# Side-chain swaps in a minibinder against a metallo-beta-lactamase domain-containing protein

An arginine on a helix near the C-terminus marked the binding site on the target, a metallo-beta-lactamase domain-containing protein. The site also included an acidic loop, and the 68-residue minibinder lay across both features with two helices. Every statement about binding came from a prediction, and the structures too were computed, not measured.

Target sequence: MVVASPPPRINLCQRLTTTGRFPRPNFGAATSPPGVDVHYLDRGTITADRAYMIDSSTMATVADPDPEHALVECPVYNLLIDHPKGTVLWDTGSHPDAGDGYWPTPLFEAFHHEDADEHTLPAALADAGTAISDIDAVVASHLHLDHAGGLRHFAGTDTPIYVHERELGYAYRSAATDTGSIAYHSPDFDRALNWRVVAVDRGRRQLYPGLDLLHLPGHTPGLLGLYLEPEDGAAPAIVAGDEAYQRENYEDGVPMATSLLSSLADWRESRRRVRDLARRTTADVFCGHDTRDAARLAARF

Starting binder: GEAKQREIRRLEKKLRNLFEQLAKLIKYFKDNHESPSDDDYEEDLGYIEDVIAMIEDTTAELEAVKRQ

Computed backbone of the complex, before any changes:
Amino acid sequence: MVVASPPPRINLCQRLTTTGRFPRPNFGAATSPPGVDVHYLDRGTITADRAYMIDSSTMATVADPDPEHALVECPVYNLLIDHPKGTVLWDTGSHPDAGDGYWPTPLFEAFHHEDADEHTLPAALADAGTAISDIDAVVASHLHLDHAGGLRHFAGTDTPIYVHERELGYAYRSAATDTGSIAYHSPDFDRALNWRVVAVDRGRRQLYPGLDLLHLPGHTPGLLGLYLEPEDGAAPAIVAGDEAYQRENYEDGVPMATSLLSSLADWRESRRRVRDLARRTTADVFCGHDTRDAARLAARF
Amino acid sequence: GEAKQREIRRLEKKLRNLFEQLAKLIKYFKDNHESPSDDDYEEDLGYIEDVIAMIEDTTAELEAVKRQ
């Protein structure tokens, strides 16, 4: 059979990094990459137990036998990215009816997105002068219910939806069984969507010059972050998304709760890779659900 | 006119940002490399070279706008 030709080289681009670093992108010809212009889309706020975001935050120790239990505000945001090659939407937020029967009641109580219906995706886009039909591509960082809830607006259209191969498989398995994350809600993603599957393994894939996807497994197996070159020449931005919920995850190395973590080992490795990339490029890093970073990101562009 | 001056100010700000990036990248490079044989020497030099290219392109663009 001709398919028995010499096998392709194994040890592809993933083996080019000696320390698990993201390989530097090839910008091609002699010109520098174009920058991107980014708009912050406010999708409201989830209130949740701080212990979901910062593991062990309520674990007693001899020095602190009655640690504080607290709820924390977790902004939900999307990014609208203007690039010369097309307008890209990063994530889609929660479904507006999350608190009106769309999410299972226990999930809504645990990840309480009370104002989801006040911050819909079409309204947030309209505030930025954009309509759903103006979006040339969507990047789904992962398919949890607070990131995939607006995918319904693209069902039946040709708009490409970029998602990692490991995320798509894990989302369906988790929603169908008790062997994965509880935060997958299949009505969000089990739709007639034009999936464009990203297969890079712990690497970096350029979508457009100055806009790269980073595979950051840990929170979920297929989480995609962003590496952005701003149009104004400021330092690059790494949008870590839910690989780092809060600054404490990123800066102190404290993971999220085990129930929201597909692999601790992968999470630690992804965090190390992001920290290394940020140091080497002088990039700013932005967490996925931190009020401090939401404000920084909204002001950044 | 006003549009031209706005574009000049935009490009001048972009150049200031890029030179600030360059300074930080050079500091990182000097702090982490002593020899061309060091691991990742060429990759880290590549980040510096990329910013230099952005500066060159932006300088050329600024000169072109000033000539209009």

Each mutant was made from, and compared with, the best design so far, called the template.

1. The swaps were E43Y and D44W, and the predicted hold on the target was far looser. Binder Glu43 and Asp44, on helix 2, had both formed salt bridges with target Arg280. The mutant could not be placed reliably, plausibly because two bulky, neutral rings could not replace that charge pairing.

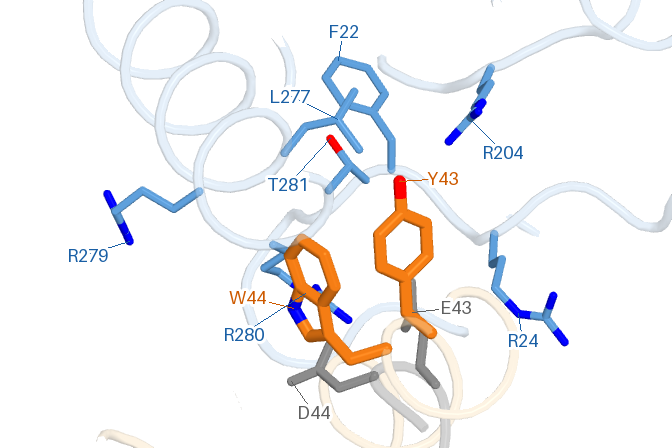
E43Y and D44W laid onto the earlier pose, with old side chains gray, new ones orange, and target residues, including Arg24, Arg204 and Arg280, blue. These views use one predicted model apiece and draw its polar contacts as dashes; the description keeps to bonds found in a majority of the models.

2. Y28R with D44R read as a large loss in predicted affinity. Binder Tyr28, on helix 1, had rested against target Arg279 and Arg280, while binder Asp44 paired with the latter. No dependable pose emerged. Adding positive charges beside these arginines probably caused repulsion, though neither swap was tested alone.

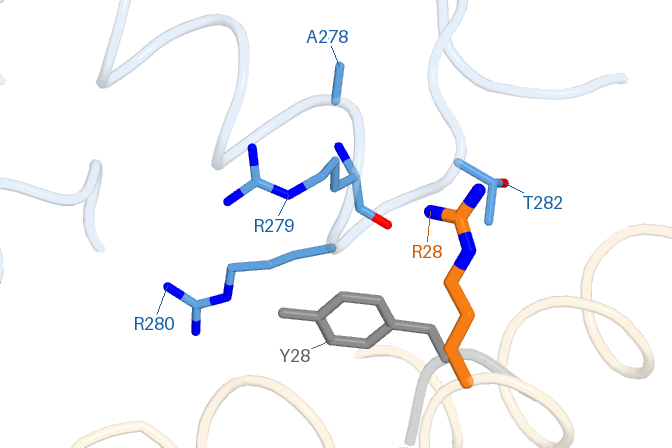
Y28R laid onto the earlier pose, beside target Arg279 and Arg280.

3. With D40L and M54R, predicted binding went up. In the binder's loop, Leu40 still touched target Arg21 and Arg280 but lacked the aspartate's salt bridge to Arg21. Binder Arg54 kept the methionine's packing against target Ser32 and Pro33, adding a salt bridge to Glu229 and hydrogen bonds to the Pro230 and Glu231 backbone. A long, positive side chain seemed to suit this acidic stretch, although the credit could not be divided. Both swaps entered the template.

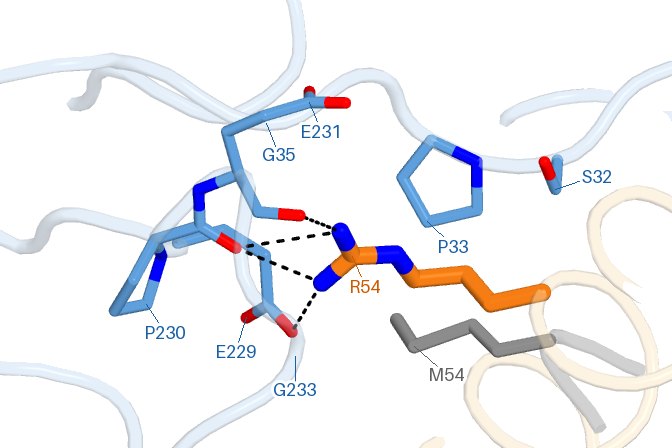
M54R among target Ser32, Pro33, Glu229, Pro230 and Glu231.

4. L40Q with R54V greatly weakened computed affinity. Binder Leu40 had lain against target Arg21 and Arg280, and binder Arg54 had bonded to target Glu229 and the adjoining backbone. The mutant's placement was uncertain. A short, nonpolar valine could not make the arginine's bonds, a likely cost, but the glutamine may also have contributed.

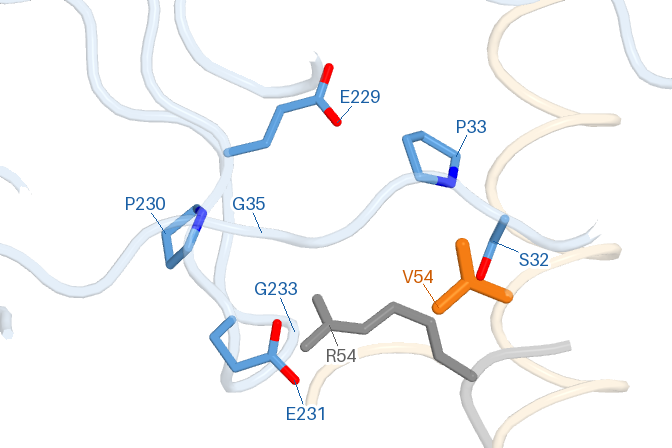
R54V with target Ser32, Pro33 and Glu229.

5. K14H with D50W seemed to hurt modelled binding badly. Binder Lys14 had made a salt bridge and a backbone hydrogen bond with target Glu231, while binder Asp50 had paired with target Arg24 and touched Phe27 and Pro33. The mutant had no trustworthy pose, perhaps because both charge pairs were removed or because tryptophan crowded the site.

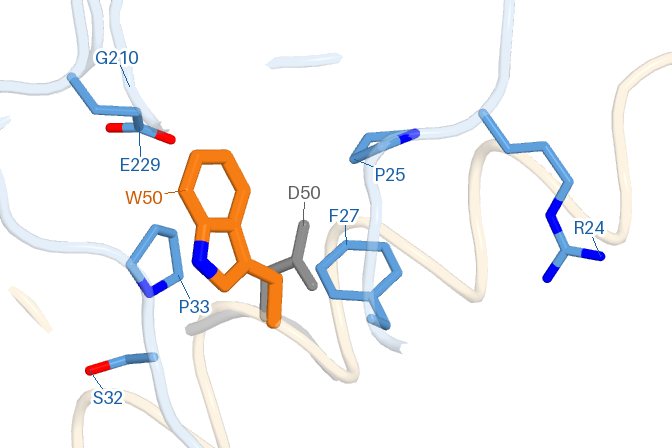
D50W near target Arg24, Phe27, Pro33 and Glu229.

6. The swaps were K30N and L40Y, and the predicted hold was tighter. Binder Lys30 had lacked a steady partner, whereas Asn30 packed and hydrogen-bonded with target Arg9 and Ile10. Binder Tyr40 lost the leucine's contact with target Arg21 but lay against Arg280, whose flat charged group can pair well with a ring. The pose shifted, bringing binder Leu22 and Ile26 onto target Leu12, so the gain had several possible sources. Both swaps were carried forward.

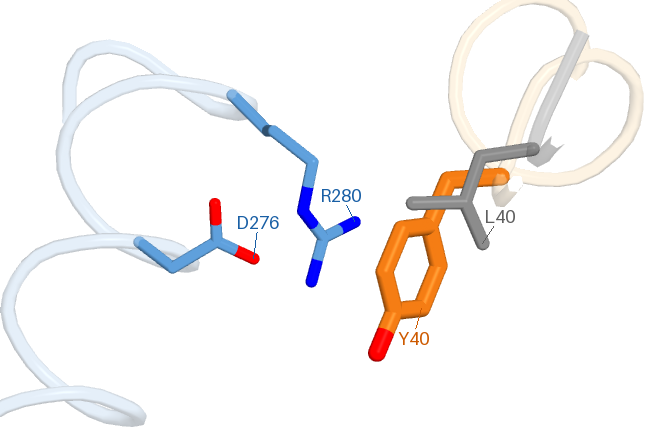
L40Y beside target Asp276 and Arg280, with the old binder laid onto the new pose.

7. E43W read as a loss in predicted affinity. Binder Glu43 had formed a salt bridge with target Arg280, and the tryptophan found no lasting contact. This single swap suggested that charge served the position better than bulk, consistent with the tyrosine in mutant 1.

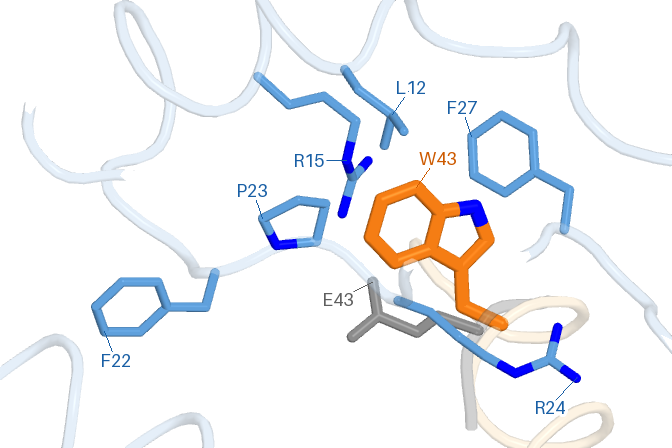
E43W near target Phe22, Pro23 and Arg24, with the old binder laid onto the new pose.

8. With I26Y and F29I, predicted binding went down. On helix 1, binder Tyr26 still touched target Leu12, and binder Ile29 kept the contact with target Ile10 while adding Leu12. However, the pose moved, separating binder Leu22 from target Leu12 and breaking the hydrogen bond from binder Asp57 to the target's Ser32 backbone. These indirect losses may have been the cost.

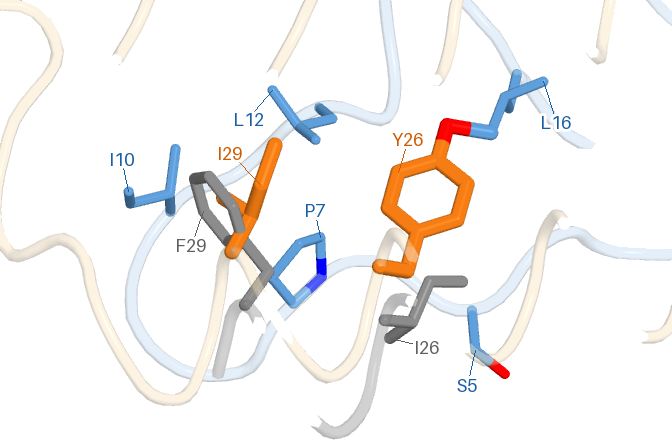
I26Y and F29I with target Ile10, Leu12 and Leu16.

9. F29T with I52W weakened computed affinity. Binder Phe29 had rested on target Ile10, and binder Ile52 on target Leu16 and Phe22. Neither replacement held a contact in the shifted pose, and binder Asp44 stopped packing against target Arg280. Lost hydrophobic contact was a reasonable explanation.

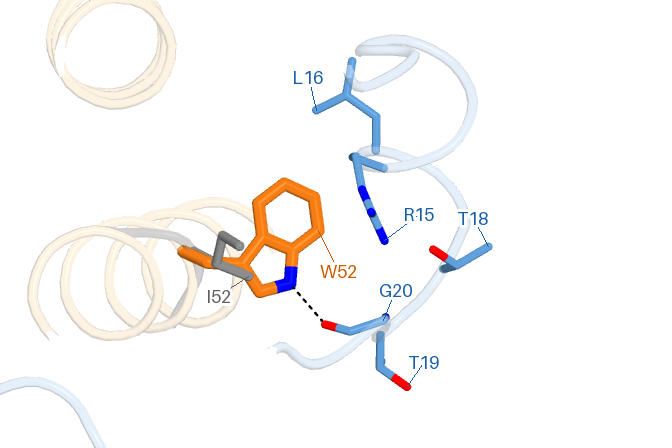
I52W near target Arg15, Leu16 and Thr19, with the old binder laid onto the new pose.

10. N17S with E49R seemed to hurt modelled binding severely. Binder Asn17 had hydrogen-bonded to the backbone of target Asp232 and touched Gly233 and Ala234, of which the shorter serine kept only Gly233. Binder position 49 had no stable partner before or after. The pose shifted, and binder Leu22 and Ile26 left target Leu12. Serine's shorter reach may have mattered, but so may the charge reversal.

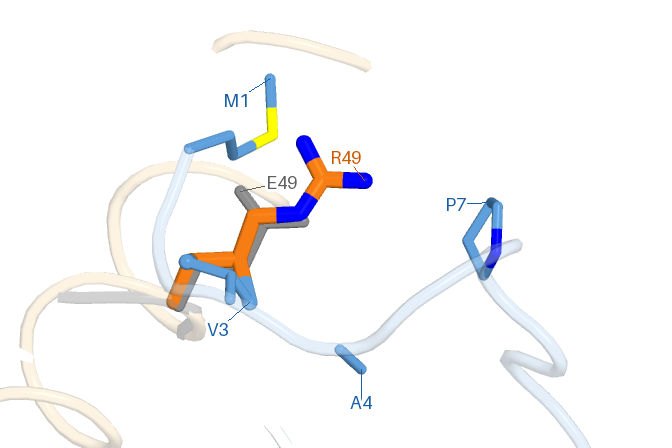
E49R near target Met1, Val3, Ala4 and Pro7, with the old binder laid onto the new pose.

11. The swaps were N30Y and L45G, and the predicted hold was much looser. Binder Tyr30 lost the asparagine's contacts with target Arg9 and Ile10. Binder Leu45 had only grazed target Ile10, and glycine made no steady contact. The pose moved, again taking binder Leu22 and Ile26 off target Leu12. Flexible glycine may also have destabilized helix 2.

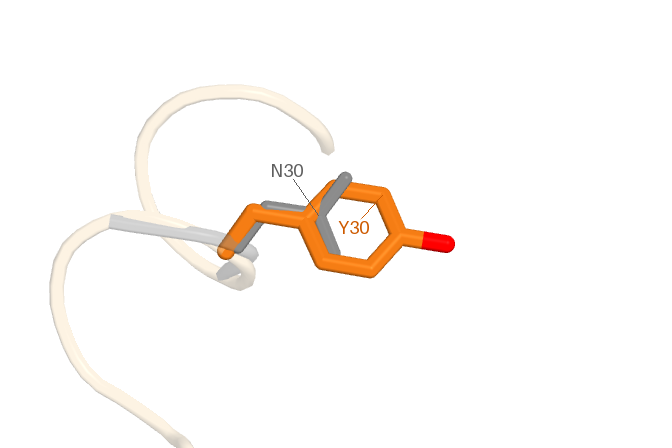
N30Y with the old binder laid onto the new pose and no target residue close enough to draw.

12. N17Y with Y47H read as a large loss in predicted affinity. Binder Asn17 had bonded to the target's Asp232 backbone, while binder Tyr47 had hydrogen-bonded to target Arg204 and leaned on Thr281. With no reliable pose, crowding at position 17 and lost reach at 47 remained conjectures.

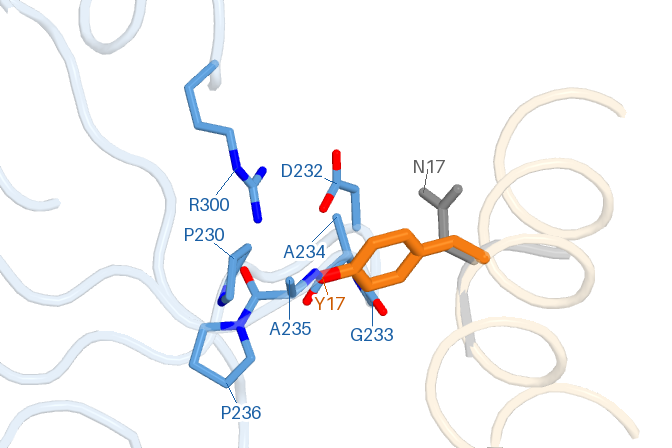
N17Y laid onto the earlier pose, beside target Asp232, Gly233 and Ala234.

13. With Y28F and N30E, predicted binding stayed about level, and the template was kept. Binder Phe28 lay against target Arg279 and Arg280 as tyrosine had, suggesting that the hydroxyl was dispensable. Binder Glu30 lost the contacts with target Arg9 and Ile10, and binder Leu22 left target Leu12. The asparagine's contacts therefore seemed unlikely to explain mutants 6 and 11 by themselves.

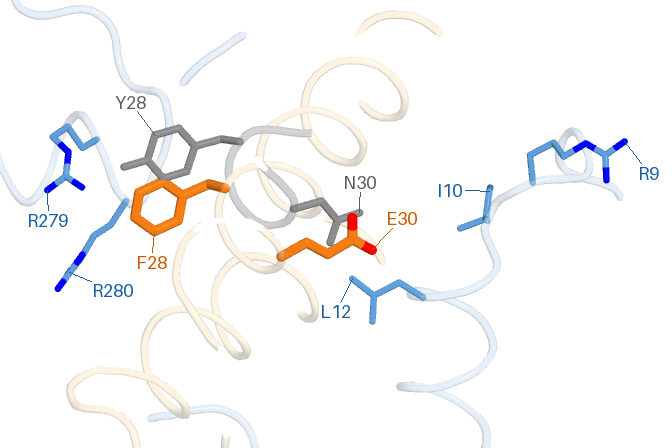
Y28F and N30E with target Arg9, Ile10, Arg279 and Arg280.

14. D50R improved computed affinity. Binder Asp50 had no steady partner in this template, whereas Arg50 packed against target Glu229 and formed a salt bridge with it. The pose shifted, binder Arg54 gave up its own bridge to that glutamate, and binder Glu56 met target Phe27. The gain belonged to this one swap, probably through better charge matching and the accompanying shift, and it was kept.

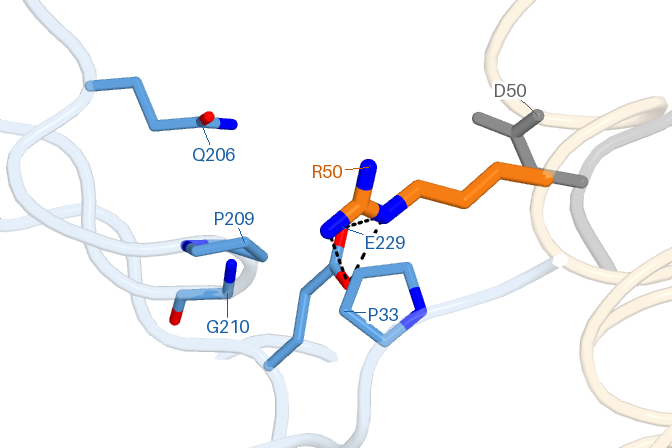
D50R with target Pro33, Gln206 and Glu229.

Mutant 14 was the best design overall. It differed from the start by K30N, D40Y, D50R and M54R, and its predicted binding was far stronger, with a confidently modelled interface.

Final binder: GEAKQREIRRLEKKLRNLFEQLAKLIKYFNDNHESPSDDYYEEDLGYIERVIARIEDTTAELEAVKRQ

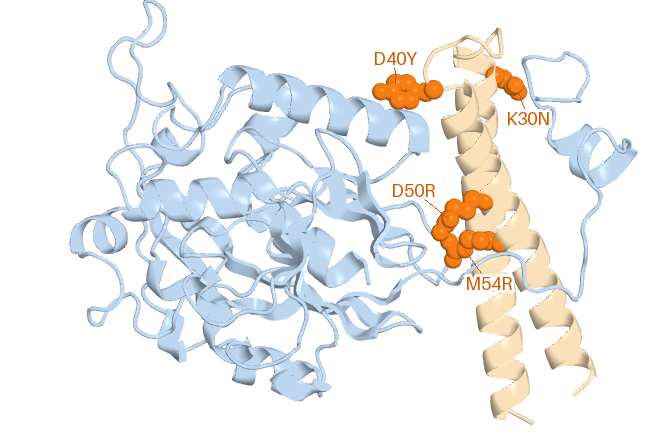
The final complex, with the target pale blue, the binder pale orange and side chains that differ from the start as orange spheres.

The predictions favored a binder that matched two oppositely charged patches. Around target Arg280 and Arg204, they favored acids at binder positions 43 and 44, aromatic rings at 28 and 40, and tyrosine at 47. Along target Glu229 to Ala234, they favored arginines at binder positions 50 and 54, lysine at 14 and asparagine at 17, the last three bonding to the target's backbone. Only positions 43 and 50 were tested by single swaps, so the other preferences were less certain. The predictions went against mutants that put bulky rings or a positive charge in place of the acids facing target Arg280, shortened the side chains reaching the acidic loop, disturbed hydrophobic binder positions 26, 29 and 52, or introduced glycine into helix 2.